Engineer: The target is a helix-turn-helix domain-containing protein from Mitsuokella: MEINVVAVRLAMANKGMTLTQLAKKAHISQQTACRYVTHGGNGSAPTFYKIGKALGVEPSSLVLVRQ

The starting design is a 94-residue minibinder: NEEEKESLREEIDRLIKQAKDLLKVLPEERGDKKLIKGVKQIIKAFERVRDGKAKAKDAKKMVKQFAKEFKDASPLVSLLLFILEQLLKVVRSQ

Folding the sequences together gives this model.
């Protein structure tokens, strides 16, 4: 499951949330939060769930879907 | 070709791991037993399809039945369904 960094950043902007605040609210490390906010790559389903919950969005909306 | 088959197998394994890891996050509530059992059975069906011991249509039928019963139950269930639908897409390309 590939991370949609743009979707994560947009959801953060809508909440006015920083990377550090996201890490705290989602109960993930700052290093993990940095992957989802900045670097991208493959993510884990539990982390997508935690981040989606913290941002108030559907976790699957943070997964990069190709058409 | 062997490289394409190995790549598809790796993607199937990755998605199966995602479903198993998400299942571990489910709260231990009495109402979740049927959901957990259903997901475990679907994972086993995908493992059999991966191993050439079952057809993709067998897993598809189980996913459809699960979706009818549990659709819109929670954001966690919606993410589980998303993973299972991705698995269906990958196994159909076998």
């Amino acid at each position: 499951m590939e991370i949609n960094v743009v979707a994560v950043r947009l959801a953060m902007a809508n909440k006015g949330m920083t990377l550090t605040q996201l890490a705290k609210k989602a109960h993930i490390s700052q290093q993990t939060a940095c992957r989802y906010v900045t670097h991208g790559g493959n993510g884990s389903a539990p982390t997508f769930y935690k981040i989606g919950k913290a941002l108030g969005v559907e976790p699957s909306s943070l997964v990069l879907v190709r058409q | 070709n062997e490289e394409e088959k190995e790549s598809l197998r790796e993607e199937i394994d990755r998605l199966i791991k995602q479903a198993k890891d998400l299942l571990k996050v489910l709260p231990e509530e009495r109402g979740d037993k049927k959901l957990i059992k259903g997901v475990k059975q679907i994972i086993k069906a995908f493992e059999r399809v991966r191993d050439g011991k079952a057809k993709a249509k067998d897993a598809k039928k189980m996913v459809k039945q699960f979706a009818k019963e549990f659709k819109d139950a929670s954001p966690l269930v919606s993410l589980l369904l998303f993973i299972l639908e991705q698995l269906l897409k990958v196994v159909r390309s076998q």

Where do they meet?

Analyst: The site includes the target's helical residues A45, P46, F48, Y49, P59 and S60, and loop residues such as M1, G43, S44, V63 and V65. The binder faces it with helix 1 (Q18, D21, L22, V25) and helix 4 (L76, L79, F82, I83). All structures and outcomes here are computed predictions about that interface, not measurements.

Engineer: Binder Q18 touches target M1, S44 and A45 and hydrogen-bonds to the G43 and A45 backbone; binder D21 touches target P46. Is Q to H at position 18, with D to Y at 21, bad news for binding?

Analyst: Yes, predicted binding suffers badly. No reliable pose emerges, and neither mutation can be blamed alone.

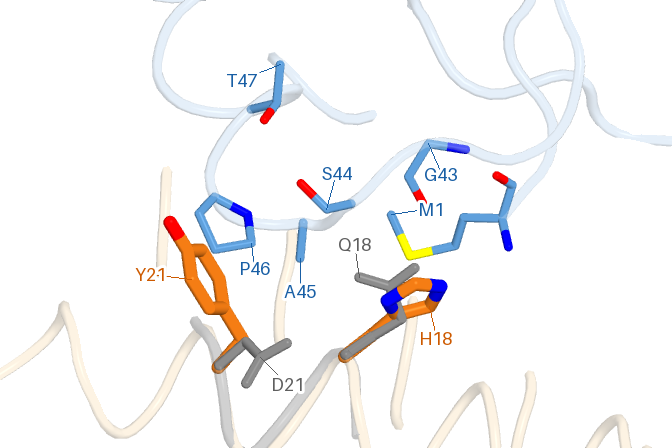
Q to H at 18 and D to Y at 21, overlaid on the earlier pose near target G43, A45 and P46, with old side chains gray, new ones orange and target residues blue. In every panel, a dashed line is a polar contact in that particular model; the text counts only contacts that most of the models share.

Engineer: Does Q to M at position 18 alone, replacing that hydrogen-bonding side chain, gain or lose affinity?

Analyst: It loses much predicted affinity and has no dependable pose. Methionine lacks glutamine's amide, so those hydrogen bonds probably matter.

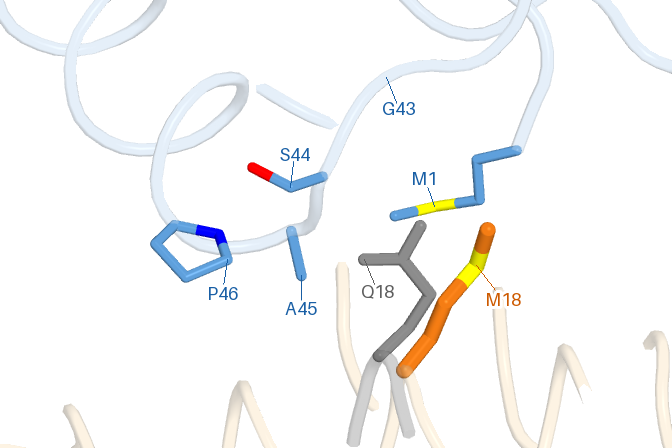
Q to M at 18, beside target G43, S44 and A45.

Engineer: Binder P75 grazes target E58 and P59, while binder F82 rests against target S60, V63 and V65. Would P to W at position 75, with F to Q at 82, destabilise the complex?

Analyst: Yes, that is the prediction. The pose is uncertain, though losing a hydrophobic ring beside two valines may contribute.

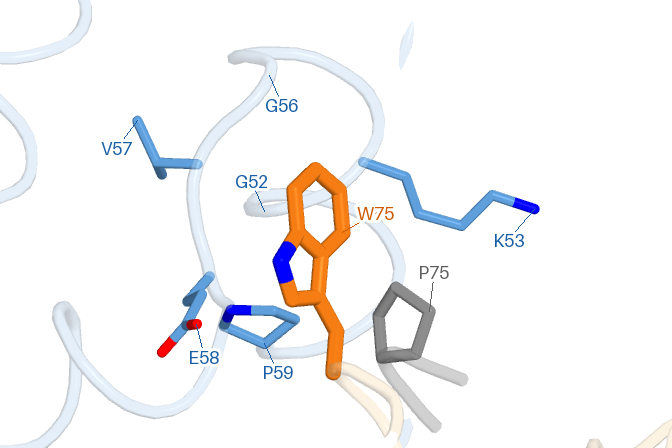
P to W at 75, near target K53, E58 and P59.

Engineer: Binder L22 touches target A45, and binder L76 meets target Y49. Is L to N at position 22, with L to M at 76, a downgrade?

Analyst: Yes, a large computed downgrade, without a trustworthy pose. Polar asparagine may suit this nonpolar patch poorly, but its effect isn't isolated.

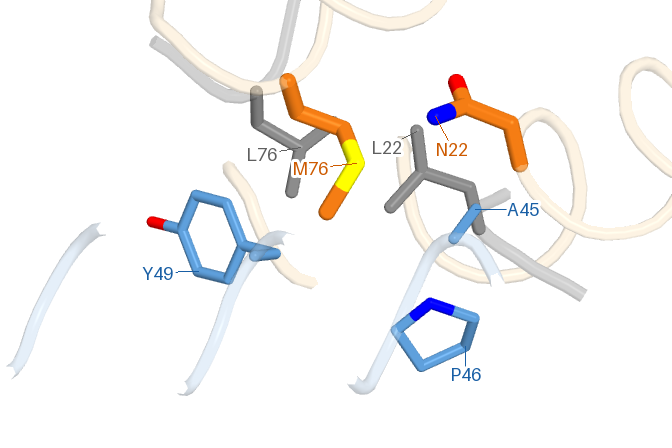
L to N at 22 and L to M at 76, near target A45 and Y49.

Engineer: Binder L79 sits against target A45, Y49, P59 and S60. Does L to I at position 79 hurt, combined with L to M at 22, beside target A45?

Analyst: Yes, modelled binding suffers. The binder's placement is unclear, so contacts can't explain why.

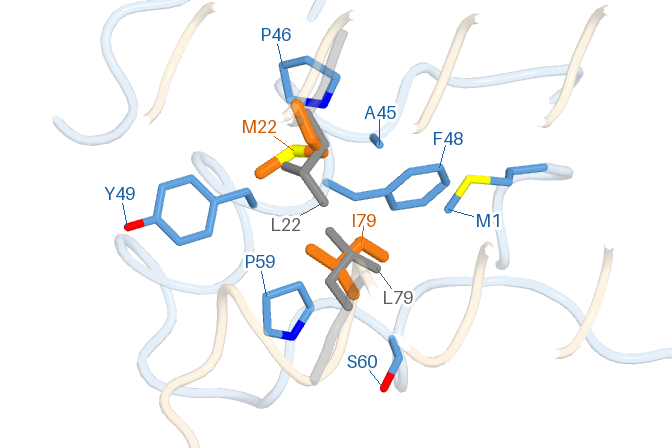
L to I at 79 and L to M at 22, near target A45, Y49 and P59.

Engineer: Take D to M at position 21, by target P46, with F to L at 82, by the target's valines. Does affinity rise or fall?

Analyst: Predicted affinity falls steeply, with no convincing pose. Leucine may cover the valines less well, although either mutation could be responsible.

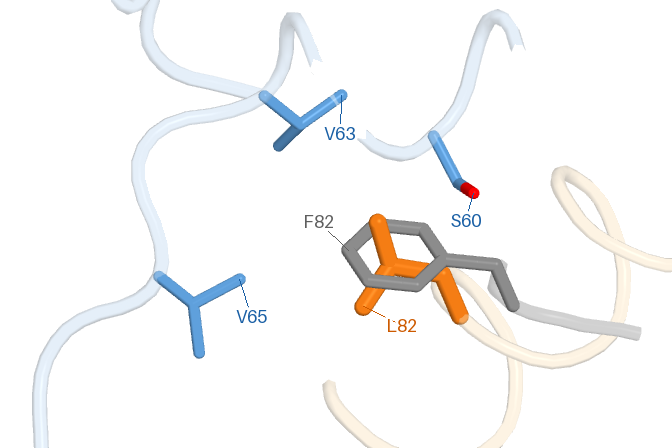
F to L at 82, near target S60, V63 and V65.

Engineer: Binder M62, in helix 3, has no consistent target contact. Would M to L at position 62, with L to M at 22, next to target A45, destabilise the complex?

Analyst: Yes, it is predicted to be less stable, and the pose is unresolved. Methionine at 22 now appears in two losing variants, which is suggestive but not proof.

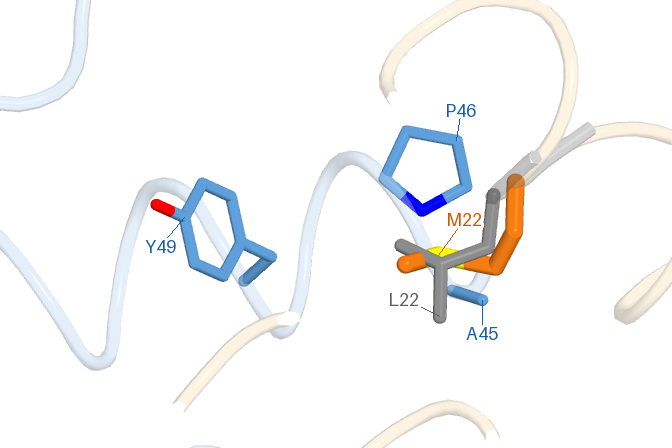
L to M at 22, near target A45, P46 and Y49.

Engineer: Binder L79 and F82 both touch target S60. Is L to F at position 79, with F to L at 82, a downgrade?

Analyst: Yes, a predicted downgrade. Without a reliable pose, contacts offer no explanation.

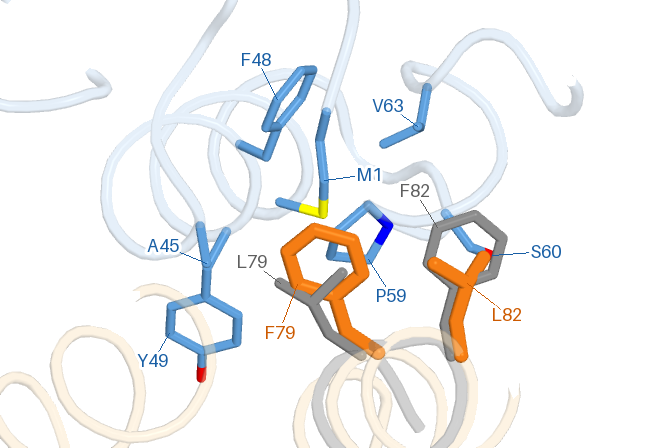
L to F at 79 and F to L at 82, near target F48, S60 and V63.

Engineer: Binder Q18 and L22 share target A45. Is Q to T at position 18, with L to W at 22, bad news?

Analyst: Yes, computed binding drops sharply, and placement is uncertain. Threonine may be too short for the hydrogen bonds, or tryptophan too bulky.

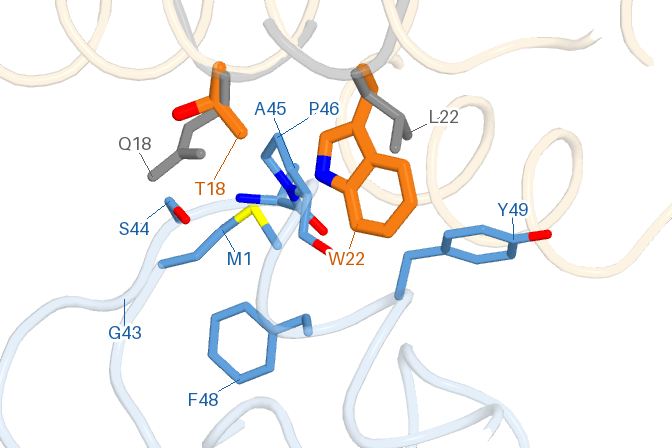
Q to T at 18 and L to W at 22, overlaid on the earlier pose near target G43, A45 and Y49.

Engineer: Does L to F at position 79 alone, where leucine meets target A45, Y49, P59 and S60, gain or lose affinity?

Analyst: This variant gains greatly in predicted affinity, becoming the best design so far. The ring keeps target A45, P59 and S60, leaves Y49, and reaches M1, F48 and V63. It probably fills a hydrophobic hollow more completely. This also implicates leucine at 82 in the earlier pairing.

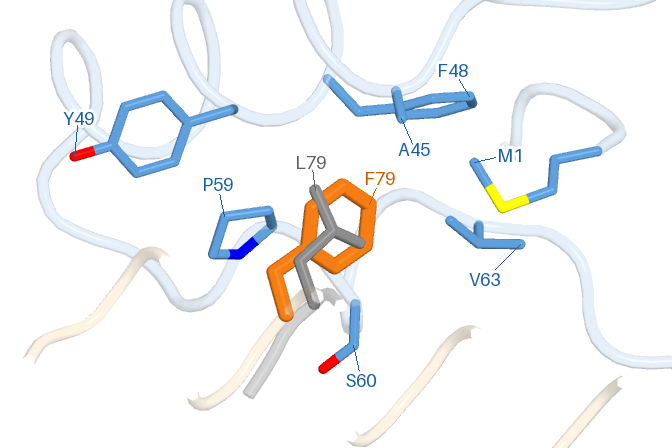
L to F at 79, among target M1, F48, P59 and V63.

Engineer: So binder F79 and those contacts carry forward. Binder L15 only brushes target M1. Would L to I at position 15, with F to N at 79, destabilise the complex?

Analyst: Yes, severely in the prediction, leaving no clear pose. Small, polar asparagine probably can't replace the ring, though the mutation at 15 may contribute.

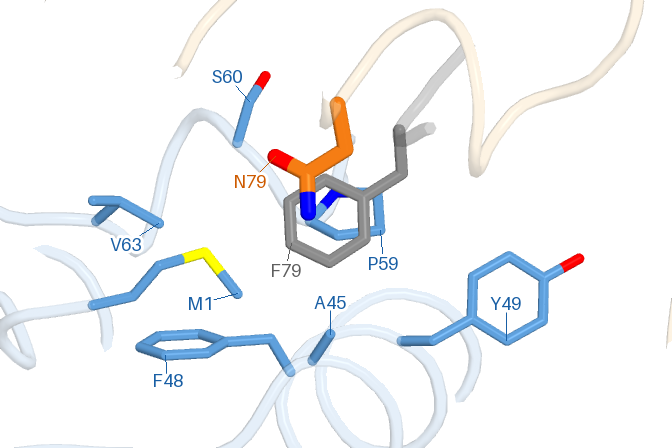
F to N at 79, near target M1, F48 and V63.

Engineer: Is F to H at position 82, against target S60, V63 and V65, a downgrade from the best design so far?

Analyst: Yes, a large predicted one. Histidine retains only target S60. Losing both valines suggests this spot needs a hydrophobic ring rather than just any ring.

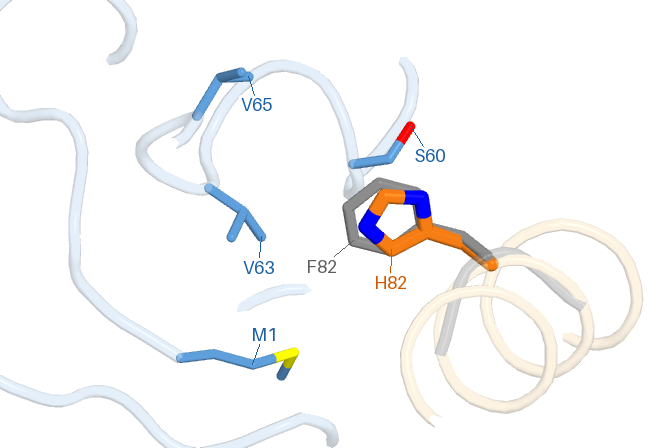
F to H at 82, near target S60, V63 and V65.

Engineer: Is L to Q at position 76, against target Y49, bad for binding?

Analyst: Yes, modelled binding suffers greatly. Glutamine still touches target Y49, but binder V25 loses its contact with that tyrosine. Leucine probably supports a shared hydrophobic cluster.

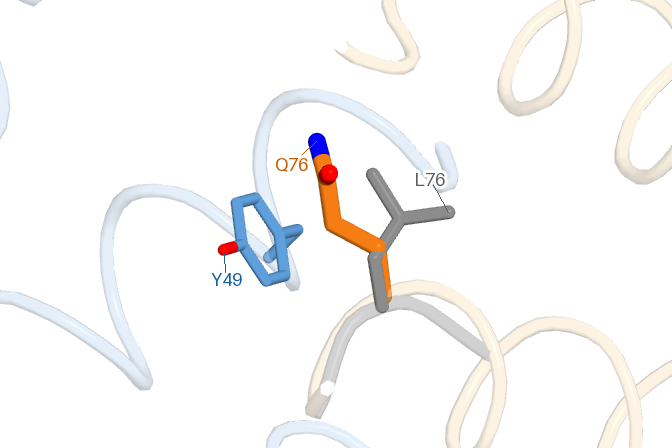
L to Q at 76, beside target Y49.

Engineer: Binder Q86 makes no lasting target contact, while binder F79 occupies the hollow by target F48. Does F to Y at position 79, with Q to Y at 86, gain or lose affinity?

Analyst: It loses heavily in predicted affinity, with no dependable pose. Burying a hydroxyl at 79 could be costly, but the mutations aren't separated.

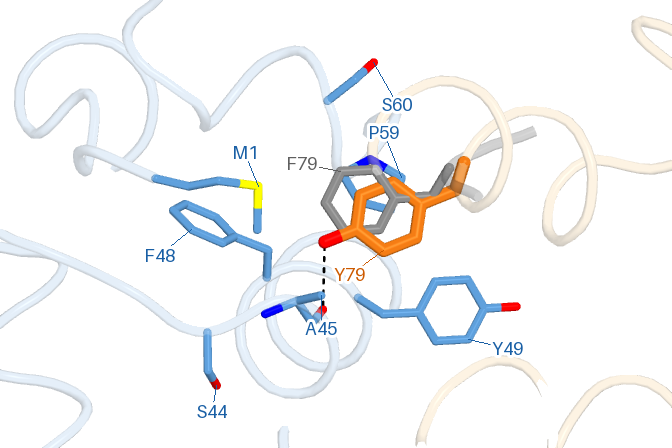
F to Y at 79, near target A45, F48 and P59.

Engineer: Would Q to T at position 18 alone, where glutamine bonds to the target backbone, destabilise the complex?

Analyst: Yes, strong destabilisation is expected, and no firm pose emerges. Like the other replacements here, threonine probably lacks glutamine's combination of reach and hydrogen-bonding geometry.

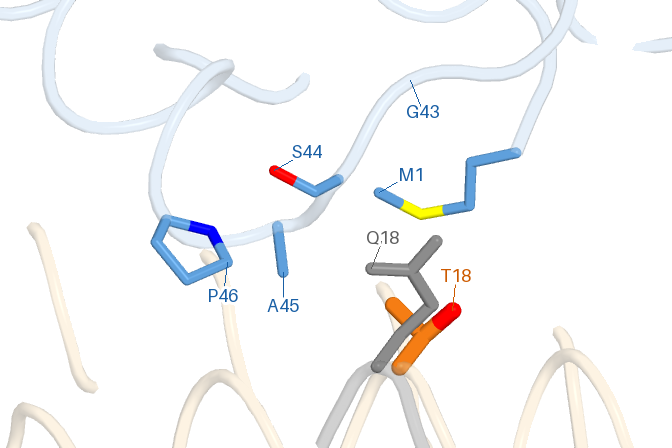
Q to T at 18, near target G43, S44 and A45.

Engineer: Binder P75 now skims target Y49, and binder I83 touches target M1. Is P to Y at position 75, with I to F at 83, a downgrade?

Analyst: Yes, a large computed downgrade. Binder Y75 hydrogen-bonds to the target's G56 backbone and lies along G56 to P59. Binder F83 adds target A45, and binder F79 adds target Y49. However, binder Q18 loses target M1 and its G43 hydrogen bond, and binder V25 loses target P46. Added bulk on helix 4 may unseat helix 1.

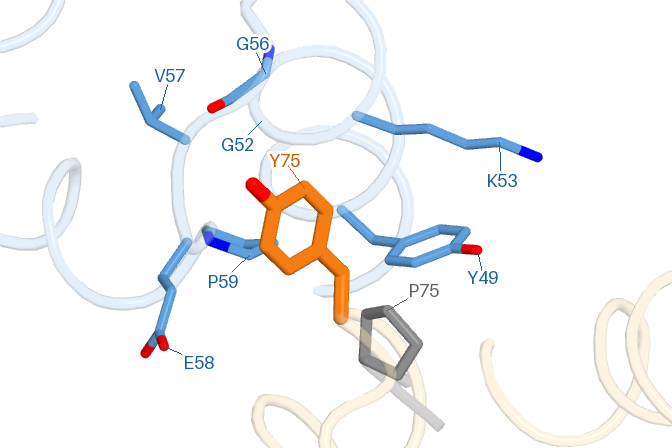
P to Y at 75, near target G56, V57, E58 and P59.

Engineer: Binder S78 lightly touches target E58. Is S to R at position 78 bad news, paired with P to L at 75, beside target Y49?

Analyst: No, good news: predicted binding rises, and both mutations are kept. Binder L75 nestles against target Y49, K53, E58 and P59, while binder R78 forms a salt bridge with target E58. Better packing, charge pairing or both could explain the gain.

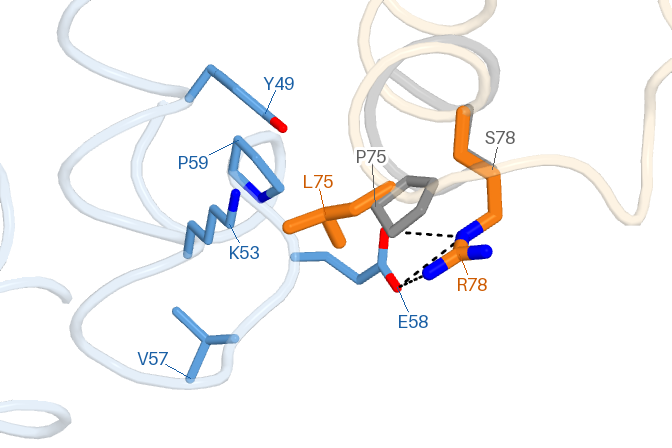
P to L at 75 and S to R at 78, near target Y49, K53, E58 and P59.

Engineer: Which design is best overall?

Analyst: The one carrying L75, R78 and F79, predicted to bind far better than the start: NEEEKESLREEIDRLIKQAKDLLKVLPEERGDKKLIKGVKQIIKAFERVRDGKAKAKDAKKMVKQFAKEFKDASLLVRFLLFILEQLLKVVRSQ

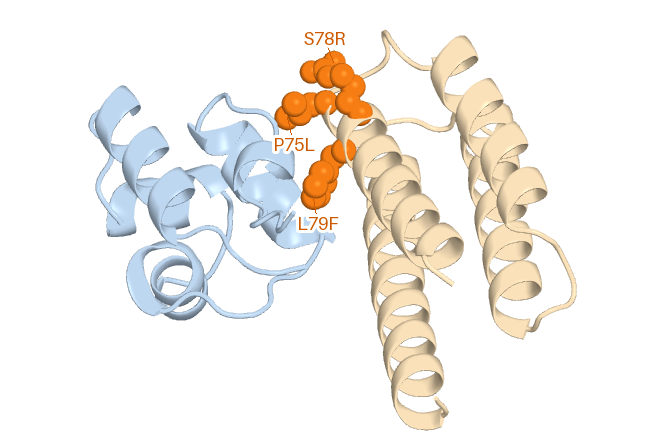
The final complex, with the target pale blue, the binder pale orange and side chains that differ from the start as orange spheres.

Engineer: What does this target want from a binder?

Analyst: On helix 1, the predictions favor Q18 for hydrogen bonds to the target's G43 and A45 backbone, with binder D21, L22 and V25 covering target A45, P46 and Y49. On helix 4, they favor phenylalanine at 79 for the hydrophobic hollow and at 82 for the target's valines, with L76 against target Y49 and I83 against target M1. Leucine at 75 and arginine at 78 are favored as a pair around target E58.

They disfavor replacing Q18, putting polar side chains at 76 or 82 and probably 79, and shrinking 82. Bulky rings at 75 and 83 together also fare poorly, apparently gaining contacts at the expense of helix 1.